The target is a DUF3168 domain-containing protein from Spirochaetales.

Target sequence: MSDNRDLYIEEGITNAVKILLTGRVNELLGESEFQIAPLEFSDRWSAAPAGVGAVAPVLRLSECERAEKERIVRLDAYSLTIRLVIPEGPDSERNAYAYGAVIGKALAEDPTLGGVVDRAVLTAKKYISPKTAFNGEGWEAVFTLRLTTEGMTV

Starting binder sequence: SENFPELDEVDSSDYEGDPPFRAFMRDLRRIARKLNREFDAEQEEIMAEEGLGMAYYRREKRKFRRELIKLGKKRIRRFMYSLRNARILRGE

Predicted complex (target, then binder):
């Protein structure tokens, strides 16, 4: 039926964030004096776990608003959340904060995600402690990005 | 103009044989033509109501066409960046 256009915008945003997370973010994590697990996305994904010693982010994208500024200029805004479940352990809380700092830094260095968007901003960081020691869970972090595109809708 | 040849000024040589890129360009030109027709229809109405002549139309058309091409080129570049990222994630 439909052949491509809205898919490529949203898919393009998602892919650009994946590249940010597995590229510059992992680079910055590797520069830390601490052992912070890199971020990875599984190829087959629902069927295979993340590699040993890696964290698999869960991304969720939604369109927040679409506005027509002038006859041919449209402003689209998207919200994308990045959810991390950090491994259990004595450093889980520190590592959750480190992911937030590193993602914020990577985004500040590349606020257009290589030109895929006009602006990408980290608007929220949420850190959730594990409920009990017996859950075998580490900390959880949820980061919210607002991404905007301006231009002709296709 | 109906095909907006200025859009070809964006260097897209790495993507011209790619079916998704060709489909995107076809649809982009279709949208551009639609916007161009809507502009002309609106301007015809304004000119009739306000008694404006061809000098007005030509000036407004130049502004409109310039903006249309600028936005189209931006959209082409964004689409190419998105395709490149998709190739990277697939290991291409």
């Amino acid at each position: 039926m439909s052949d491509n256009r809205d898919l490529y915008i949203e898919e393009g945003i998602t892919n650009a964030v994946k590249i940010l997370l597995t590229g510059r973010v992992n680079e910055l994590l590797g520069e830390s004096e601490f052992q912070i697990a890199p971020l990875e996305f599984s190829d087959r994904w629902s069927a295979a776990p993340a590699g040993v010693g890696a964290v698999a982010p869960v991304l969720r994208l939604s369109e927040c608003e679409r506005a027509e500024k002038e006859r041919i200029v449209r402003l689209d805004a998207y919200s994308l959340t990045i959810r991390l479940v950090i491994p259990e352990g004595p450093d889980s809380e520190r590592n959750a904060y480190a992911y937030g700092a590193v993602i914020g830094k990577a985004l500040a260095e590349d606020p257009t995600l290589g030109g895929v968007v006009d602006r990408a901003v980290l608007t929220a960081k949420k850190y959730i402690s594990p409920k009990t020691a017996f859950n075998g869970e580490g900390w959880e972090a949820v980061f919210t990005l607002r991404l905007t595109t301006e231009g002709m809708t296709v | 103009s109906e095909n907006f040849p200025e859009l070809d000024e964006v260097d897209s040589s790495d993507y011209e044989g790619d079916p998704p890129f060709r489909a995107f360009m076809r649809d982009l030109r279709r949208i551009a033509r639609k916007l161009n027709r809507e502009f002309d229809a609106e301007q015809e109405e304004i000119m009739a109501e306000e008694g404006l002549g061809m000098a007005y139309y030509r000036r407004e058309k130049r502004k409109f066409r310039r903006e249309l091409i600028k936005l189209g080129k931006k959209r082409i570049r964004r689409f190419m960046y998105s395709l490149r990222n998709a190739r990277i994630l697939r290991g291409e």

All structures and binding outcomes are computed rather than measured.

## Candidate 1

The starting binder, which is the first working design, receives p.Pro20Asp and p.Met54Gln. In helix 2, Pro20 rests against target Tyr8, while Met54 in helix 3 has no stable target contact. Predicted affinity is similar, and neither mutation is kept. Asp20 only grazes Tyr8 and Gln54 stays unengaged, suggesting that the proline's packing contributes little.

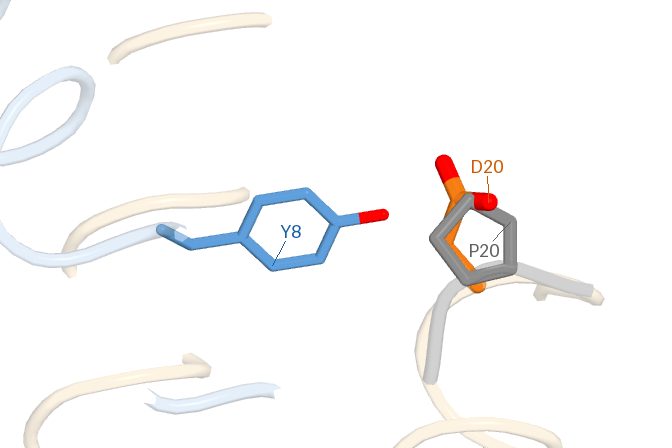
Mutation p.Pro20Asp beside target Tyr8, with the old side chain gray, the new one orange and the target blue. Dashes in these pictures mark polar contacts in a single prediction; a bond that most other predictions lack is treated as absent in the text.

## Candidate 2

Mutation p.Asp27Asn removes a negative charge near target Asp3 and Arg5, while p.Lys74Glu replaces a helix 3 lysine bonded to target Asp118 and the Glu150 backbone. According to the prediction, binding is essentially unchanged, and the working design stands. Neither new residue holds a contact. Relief of repulsion from Asp3 may offset the lost salt bridge to Asp118.

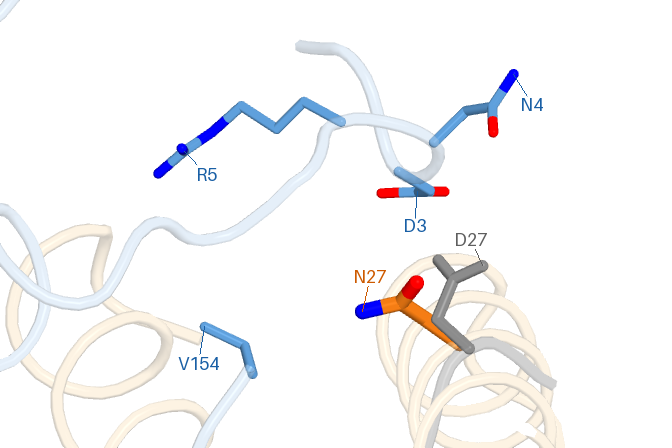
Mutation p.Asp27Asn with target Asp3, Asn4, Arg5 and Val154.

## Candidate 3

Mutations p.Pro20Leu and p.Ala23Asn alter helix 2 residues that lean on target Tyr8 and brush target Asn4, respectively. When they are introduced, modelled binding holds steady, and neither is retained. Leu20 skims Tyr8 and Asn23 skims target Ser2, probably too lightly to matter.

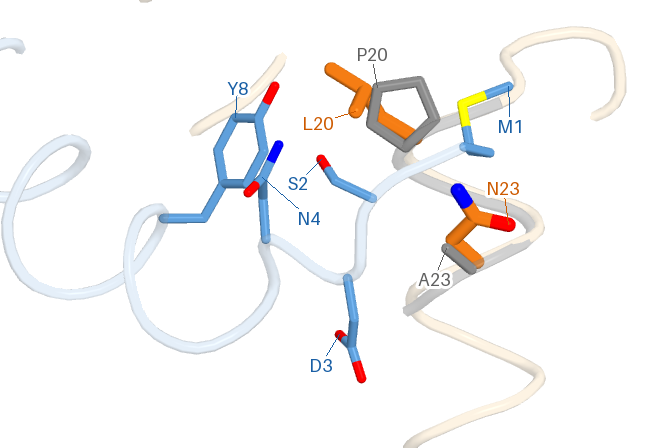
Mutations p.Pro20Leu and p.Ala23Asn with target Ser2, Asn4 and Tyr8.

## Candidate 4

Here p.Phe39Met replaces a helix 2 ring lying against target Arg71, and p.Leu89Glu replaces a helix 3 leucine nestled among target Asn15, Lys18 and Ile19. This candidate is predicted to bind far less tightly than the working design and is dropped. No reliable bound structure emerges. A charge beside nonpolar Ile19 could be costly, but either mutation may be responsible.

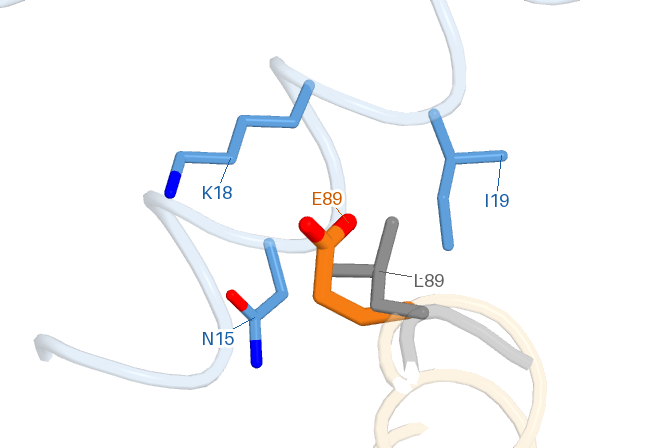
Mutation p.Leu89Glu with target Asn15, Lys18 and Ile19.

## Candidate 5

In helix 2, p.Pro20Asp, at the contact with target Tyr8, is paired with p.Glu49Lys, at a position without a target partner. The pair seems to do nothing to predicted binding and is set aside. Asp20 brushes target residues 2 to 4, and Lys49 remains unengaged, which may explain why its charge is tolerated.

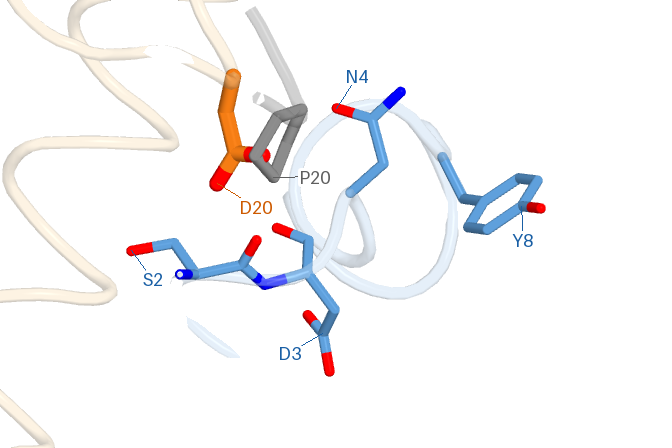
Mutation p.Pro20Asp with target Ser2, Asp3, Asn4 and Tyr8.

## Candidate 6

Helix 3 receives p.Leu71Arg and p.Arg78Met. Leu71 touches target Ile72, Val73 and Met152, while Arg78 bonds to target Asp118 and the Val116 backbone. Computed affinity is similar, so the working design stays. Arg71 keeps the Ile72 and Val73 contacts and forms a salt bridge with target Glu150, while Met78 meets target Val117 and Thr149. Gains and losses may cancel.

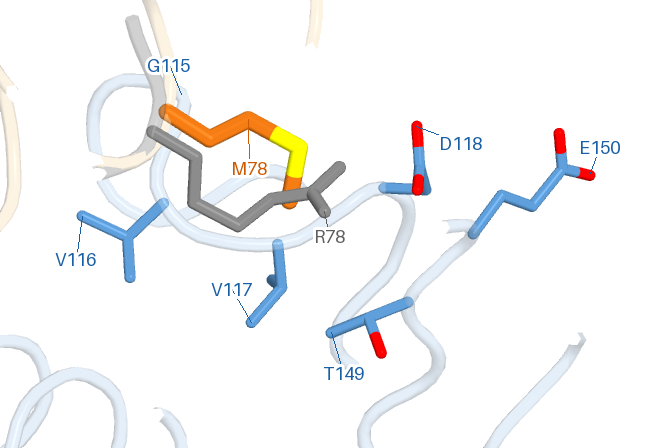
Mutation p.Arg78Met with target Val116, Val117, Asp118 and Thr149.

## Candidate 7

Mutation p.Ile31Asn replaces a helix 2 residue that hardly reaches target Met152, Thr153 and Val154. According to the prediction, this candidate binds better, and it becomes the working design. Asn31 hydrogen-bonds to the Thr153 backbone, suggesting that an amide suits this loop better than a loosely fitting hydrocarbon. Binder Lys74 also trades its backbone bond to target Glu150 for a salt bridge, and binder Arg78 takes up that backbone.

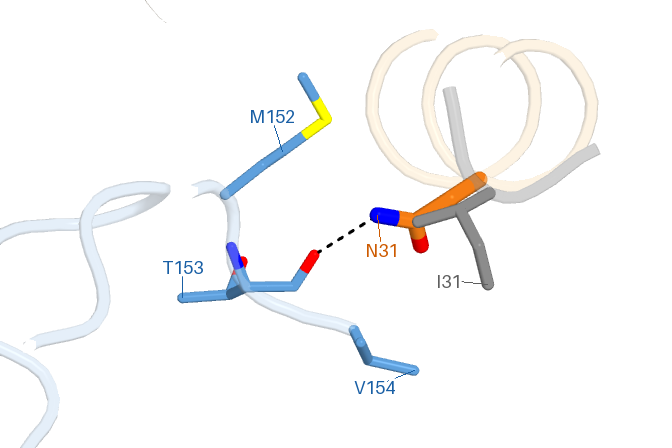
Mutation p.Ile31Asn with target Met152, Thr153 and Val154.

## Candidate 8

Mutation p.Ala32Tyr enlarges the neighbouring residue, which lightly touches target Met152. With it, predicted binding declines sharply, and the candidate is discarded. Tyr32 presses on Met152, but binder Leu68 loses that residue and binder Asn31 loses its backbone bond. The rigid ring probably displaces the target loop.

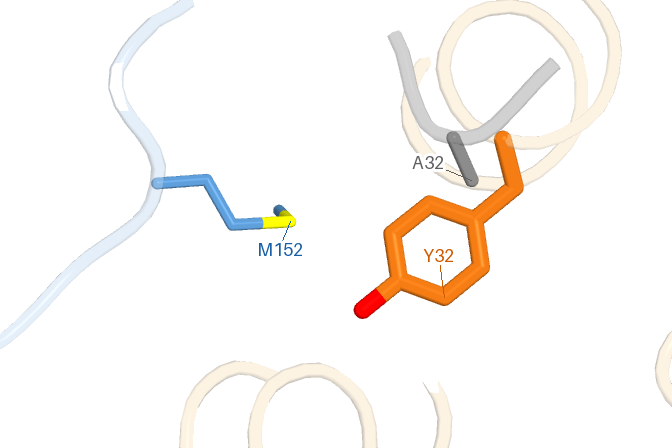
Mutation p.Ala32Tyr with target Met152.

## Candidate 9

Mutations p.Pro20Tyr and p.Leu89Tyr replace a proline now grazing target Asn4 and Arg5 and the leucine against target Asn15, Lys18 and Ile19. The candidate is expected to bind far less tightly than the working design and is dropped. The complex cannot be modelled with confidence. Position 89 is the likelier cause, since position 20 tolerates other replacements, although neither tyrosine is tested alone.

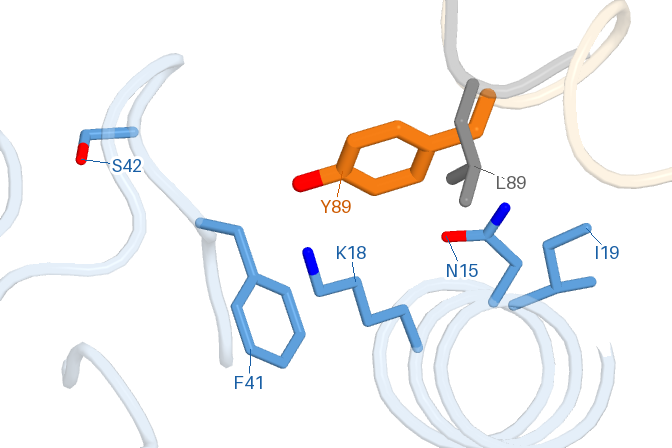
Mutation p.Leu89Tyr with target Asn15, Lys18, Ile19 and Phe41.

## Candidate 10

In helix 3, p.Tyr81Asn and p.Ser82Ile replace residues resting on target Gly115 and Leu7, respectively. The pair seems to help predicted binding and is carried forward. Asn81 hydrogen-bonds to the backbone of target Gly114 and Gly115, and binder Arg84 also bonds to Gly114. Ile82 fits against target Ile9, Gly12 and Val116. Both polar pairing with the glycine loop and added nonpolar packing may contribute.

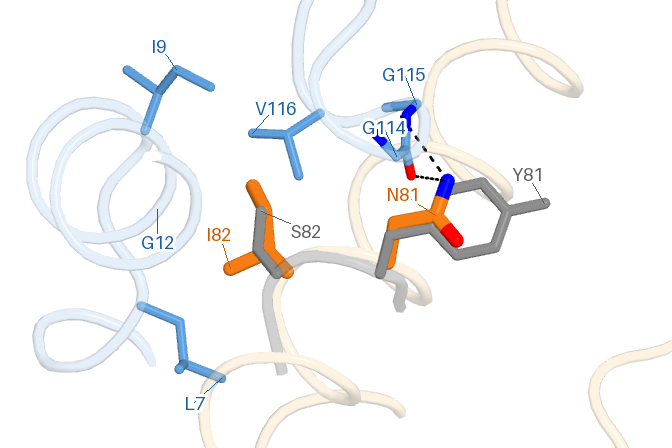
Mutations p.Tyr81Asn and p.Ser82Ile with target Ile9, Gly12, Gly114, Gly115 and Val116.

## Candidate 11

Mutations p.Pro20Asp and p.Ala32Met change residues that now lack stable target contacts. Predicted affinity is similar to the working design's, and neither is kept. Asp20 grazes target Asn4, and Met32 lies against target Met152. Flexible methionine may fit where tyrosine does not.

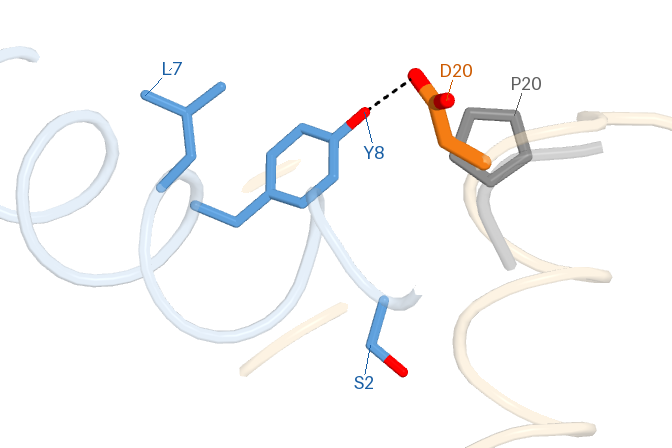
Mutation p.Pro20Asp with target Ser2, Leu7 and Tyr8.

## Candidate 12

Mutation p.Phe79Met replaces a helix 3 ring in faint contact with target Leu7. According to the prediction, binding is about the same, and the working design stands. Met79 reaches target Tyr8 and binder Arg75 bonds to the backbone of target Arg5. The contacts do not explain the lack of benefit.

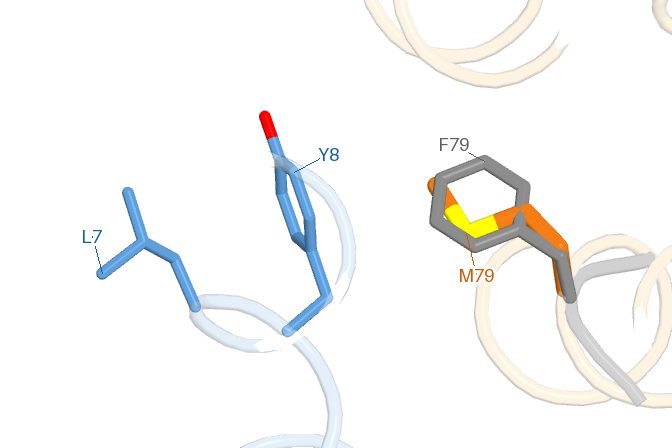
Mutation p.Phe79Met with target Leu7 and Tyr8.

## Candidate 13

Mutations p.Pro19Ile in helix 2 and p.Leu83Asn in helix 3 affect residues with no persistent target partner. When they are introduced, computed binding holds steady, and neither is retained. Both new side chains remain unengaged, which probably accounts for the result.

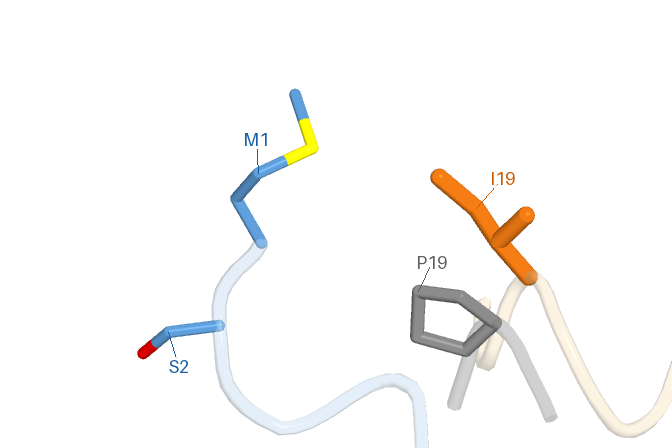
Mutation p.Pro19Ile with target Met1 and Ser2.

## Candidate 14

Mutation p.Ala86Glu replaces a helix 3 alanine that brushes target Asn15. The candidate is predicted to bind about as tightly as the working design and is set aside. Glu86 sits near the like-charged target Glu11, apparently at little cost.

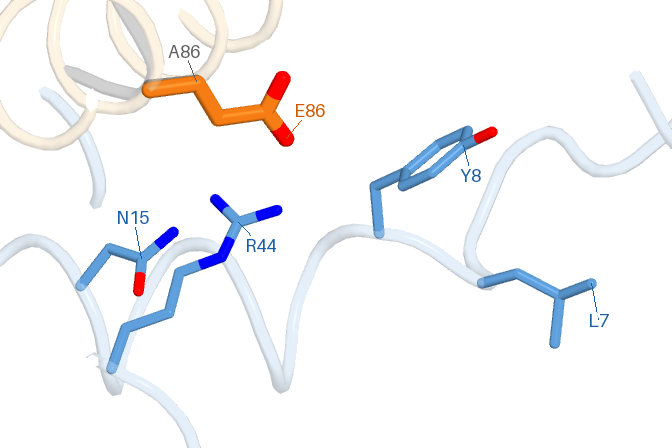
Mutation p.Ala86Glu with target Leu7, Tyr8, Asn15 and Arg44.

## Candidate 15

Mutations p.Ala23Arg and p.Arg75Met replace an unengaged helix 2 alanine and a helix 3 arginine that skims target Met152. The pair seems to help modelled binding and joins the working design. Arg23 forms a salt bridge with target Asp6 and a hydrogen bond to the backbone of target Asn4, while Met75 settles against target Gly151 and Met152. Polar anchoring, closer nonpolar packing or both could explain the gain.

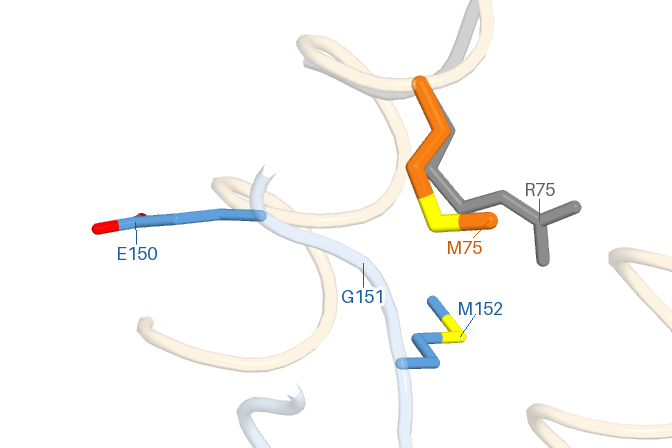
Mutation p.Arg75Met with target Glu150, Gly151 and Met152.

## Candidate 16

Mutation p.Arg23Ala removes the arginine bonded to target Asn4 and Asp6, and p.Ala86Pro replaces an alanine grazing target Leu7 and Asn15. Predicted affinity is lower, so the working design stays. Ala23 holds no contact, Pro86 only brushes Asn15, and binder Asn31 and Arg84 lose their bonds to the target backbone. Lost anchoring and distortion of helix 3 by proline are both plausible causes.

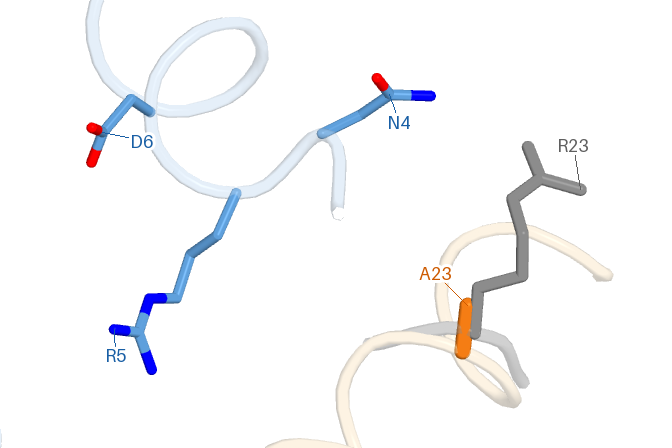
Mutation p.Arg23Ala with target Asn4, Arg5 and Asp6.

## Candidate 17

Mutation p.Arg23Glu reverses the charge facing target Asn4 and Asp6, and p.Leu71Val shortens a residue touching target Val73 and Glu150 to Met152. According to the prediction, binding is comparable, and neither is kept. Glu23 hydrogen-bonds to Asn4, and Val71 still meets target Gly151 and Met152. A hydrogen bond may therefore matter more at position 23 than positive charge.

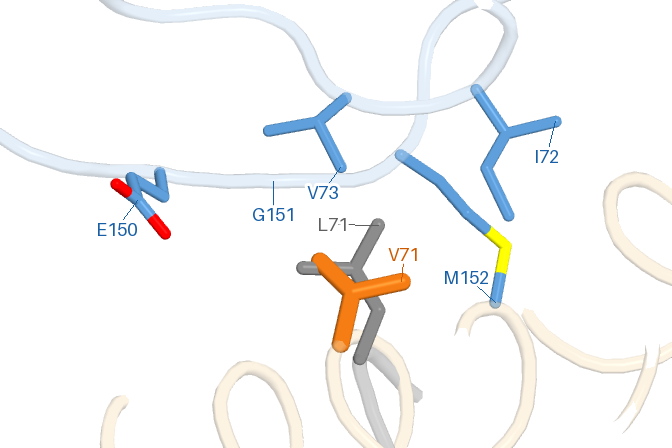
Mutation p.Leu71Val with target Val73, Glu150, Gly151 and Met152.

## Candidate 18

Mutations p.Pro19Asn and p.Phe64Trp replace a proline against target Asn4 and a helix 3 ring against target Ile72. With both in place, predicted binding holds steady, and the working design is unchanged. Each new residue keeps the same partner, suggesting that the larger ring adds little.

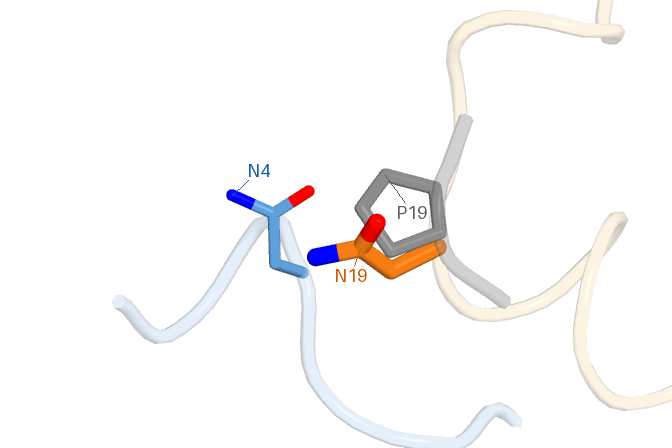
Mutation p.Pro19Asn with target Asn4.

## Resulting design

Candidate 15 is the best overall and is predicted to bind far better than the start. It carries p.Ala23Arg, p.Ile31Asn, p.Arg75Met, p.Tyr81Asn and p.Ser82Ile.

Final binder sequence: SENFPELDEVDSSDYEGDPPFRRFMRDLRRNARKLNREFDAEQEEIMAEEGLGMAYYRREKRKFRRELIKLGKKMIRRFMNILRNARILRGE

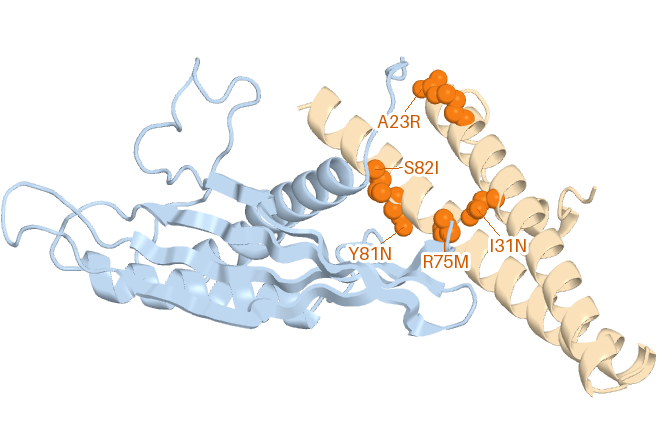
The final complex, with the target pale blue, the binder pale orange and side chains that differ from the start as orange spheres.

## What the predictions favor

The predictions favor a nonpolar core, with binder positions 28, 35, 64, 68, 71 and 75 covering target Ile72, Val73 and Met152. Further along helix 3, they favor aliphatic side chains at position 82, against target Val116, and at 88 and 89, against target Ile19.

Around this packing, they favor polar side chains that reach the backbone of target loops. The clearest case is binder Asn31 at target Thr153. Binder Asn81 at target Gly114 and Gly115, and a hydrogen-bonding residue at position 23 near target Asn4, are supported only by paired mutations. Binder Lys74 and Arg78 form salt bridges with target Asp118, although each appears replaceable in the starting design.

The predictions argue against a bulky ring at binder position 32. With less certainty, because these mutations come in pairs, they also disfavor glutamate or tyrosine at 89, methionine at 39, proline at 86 and a return to alanine at 23.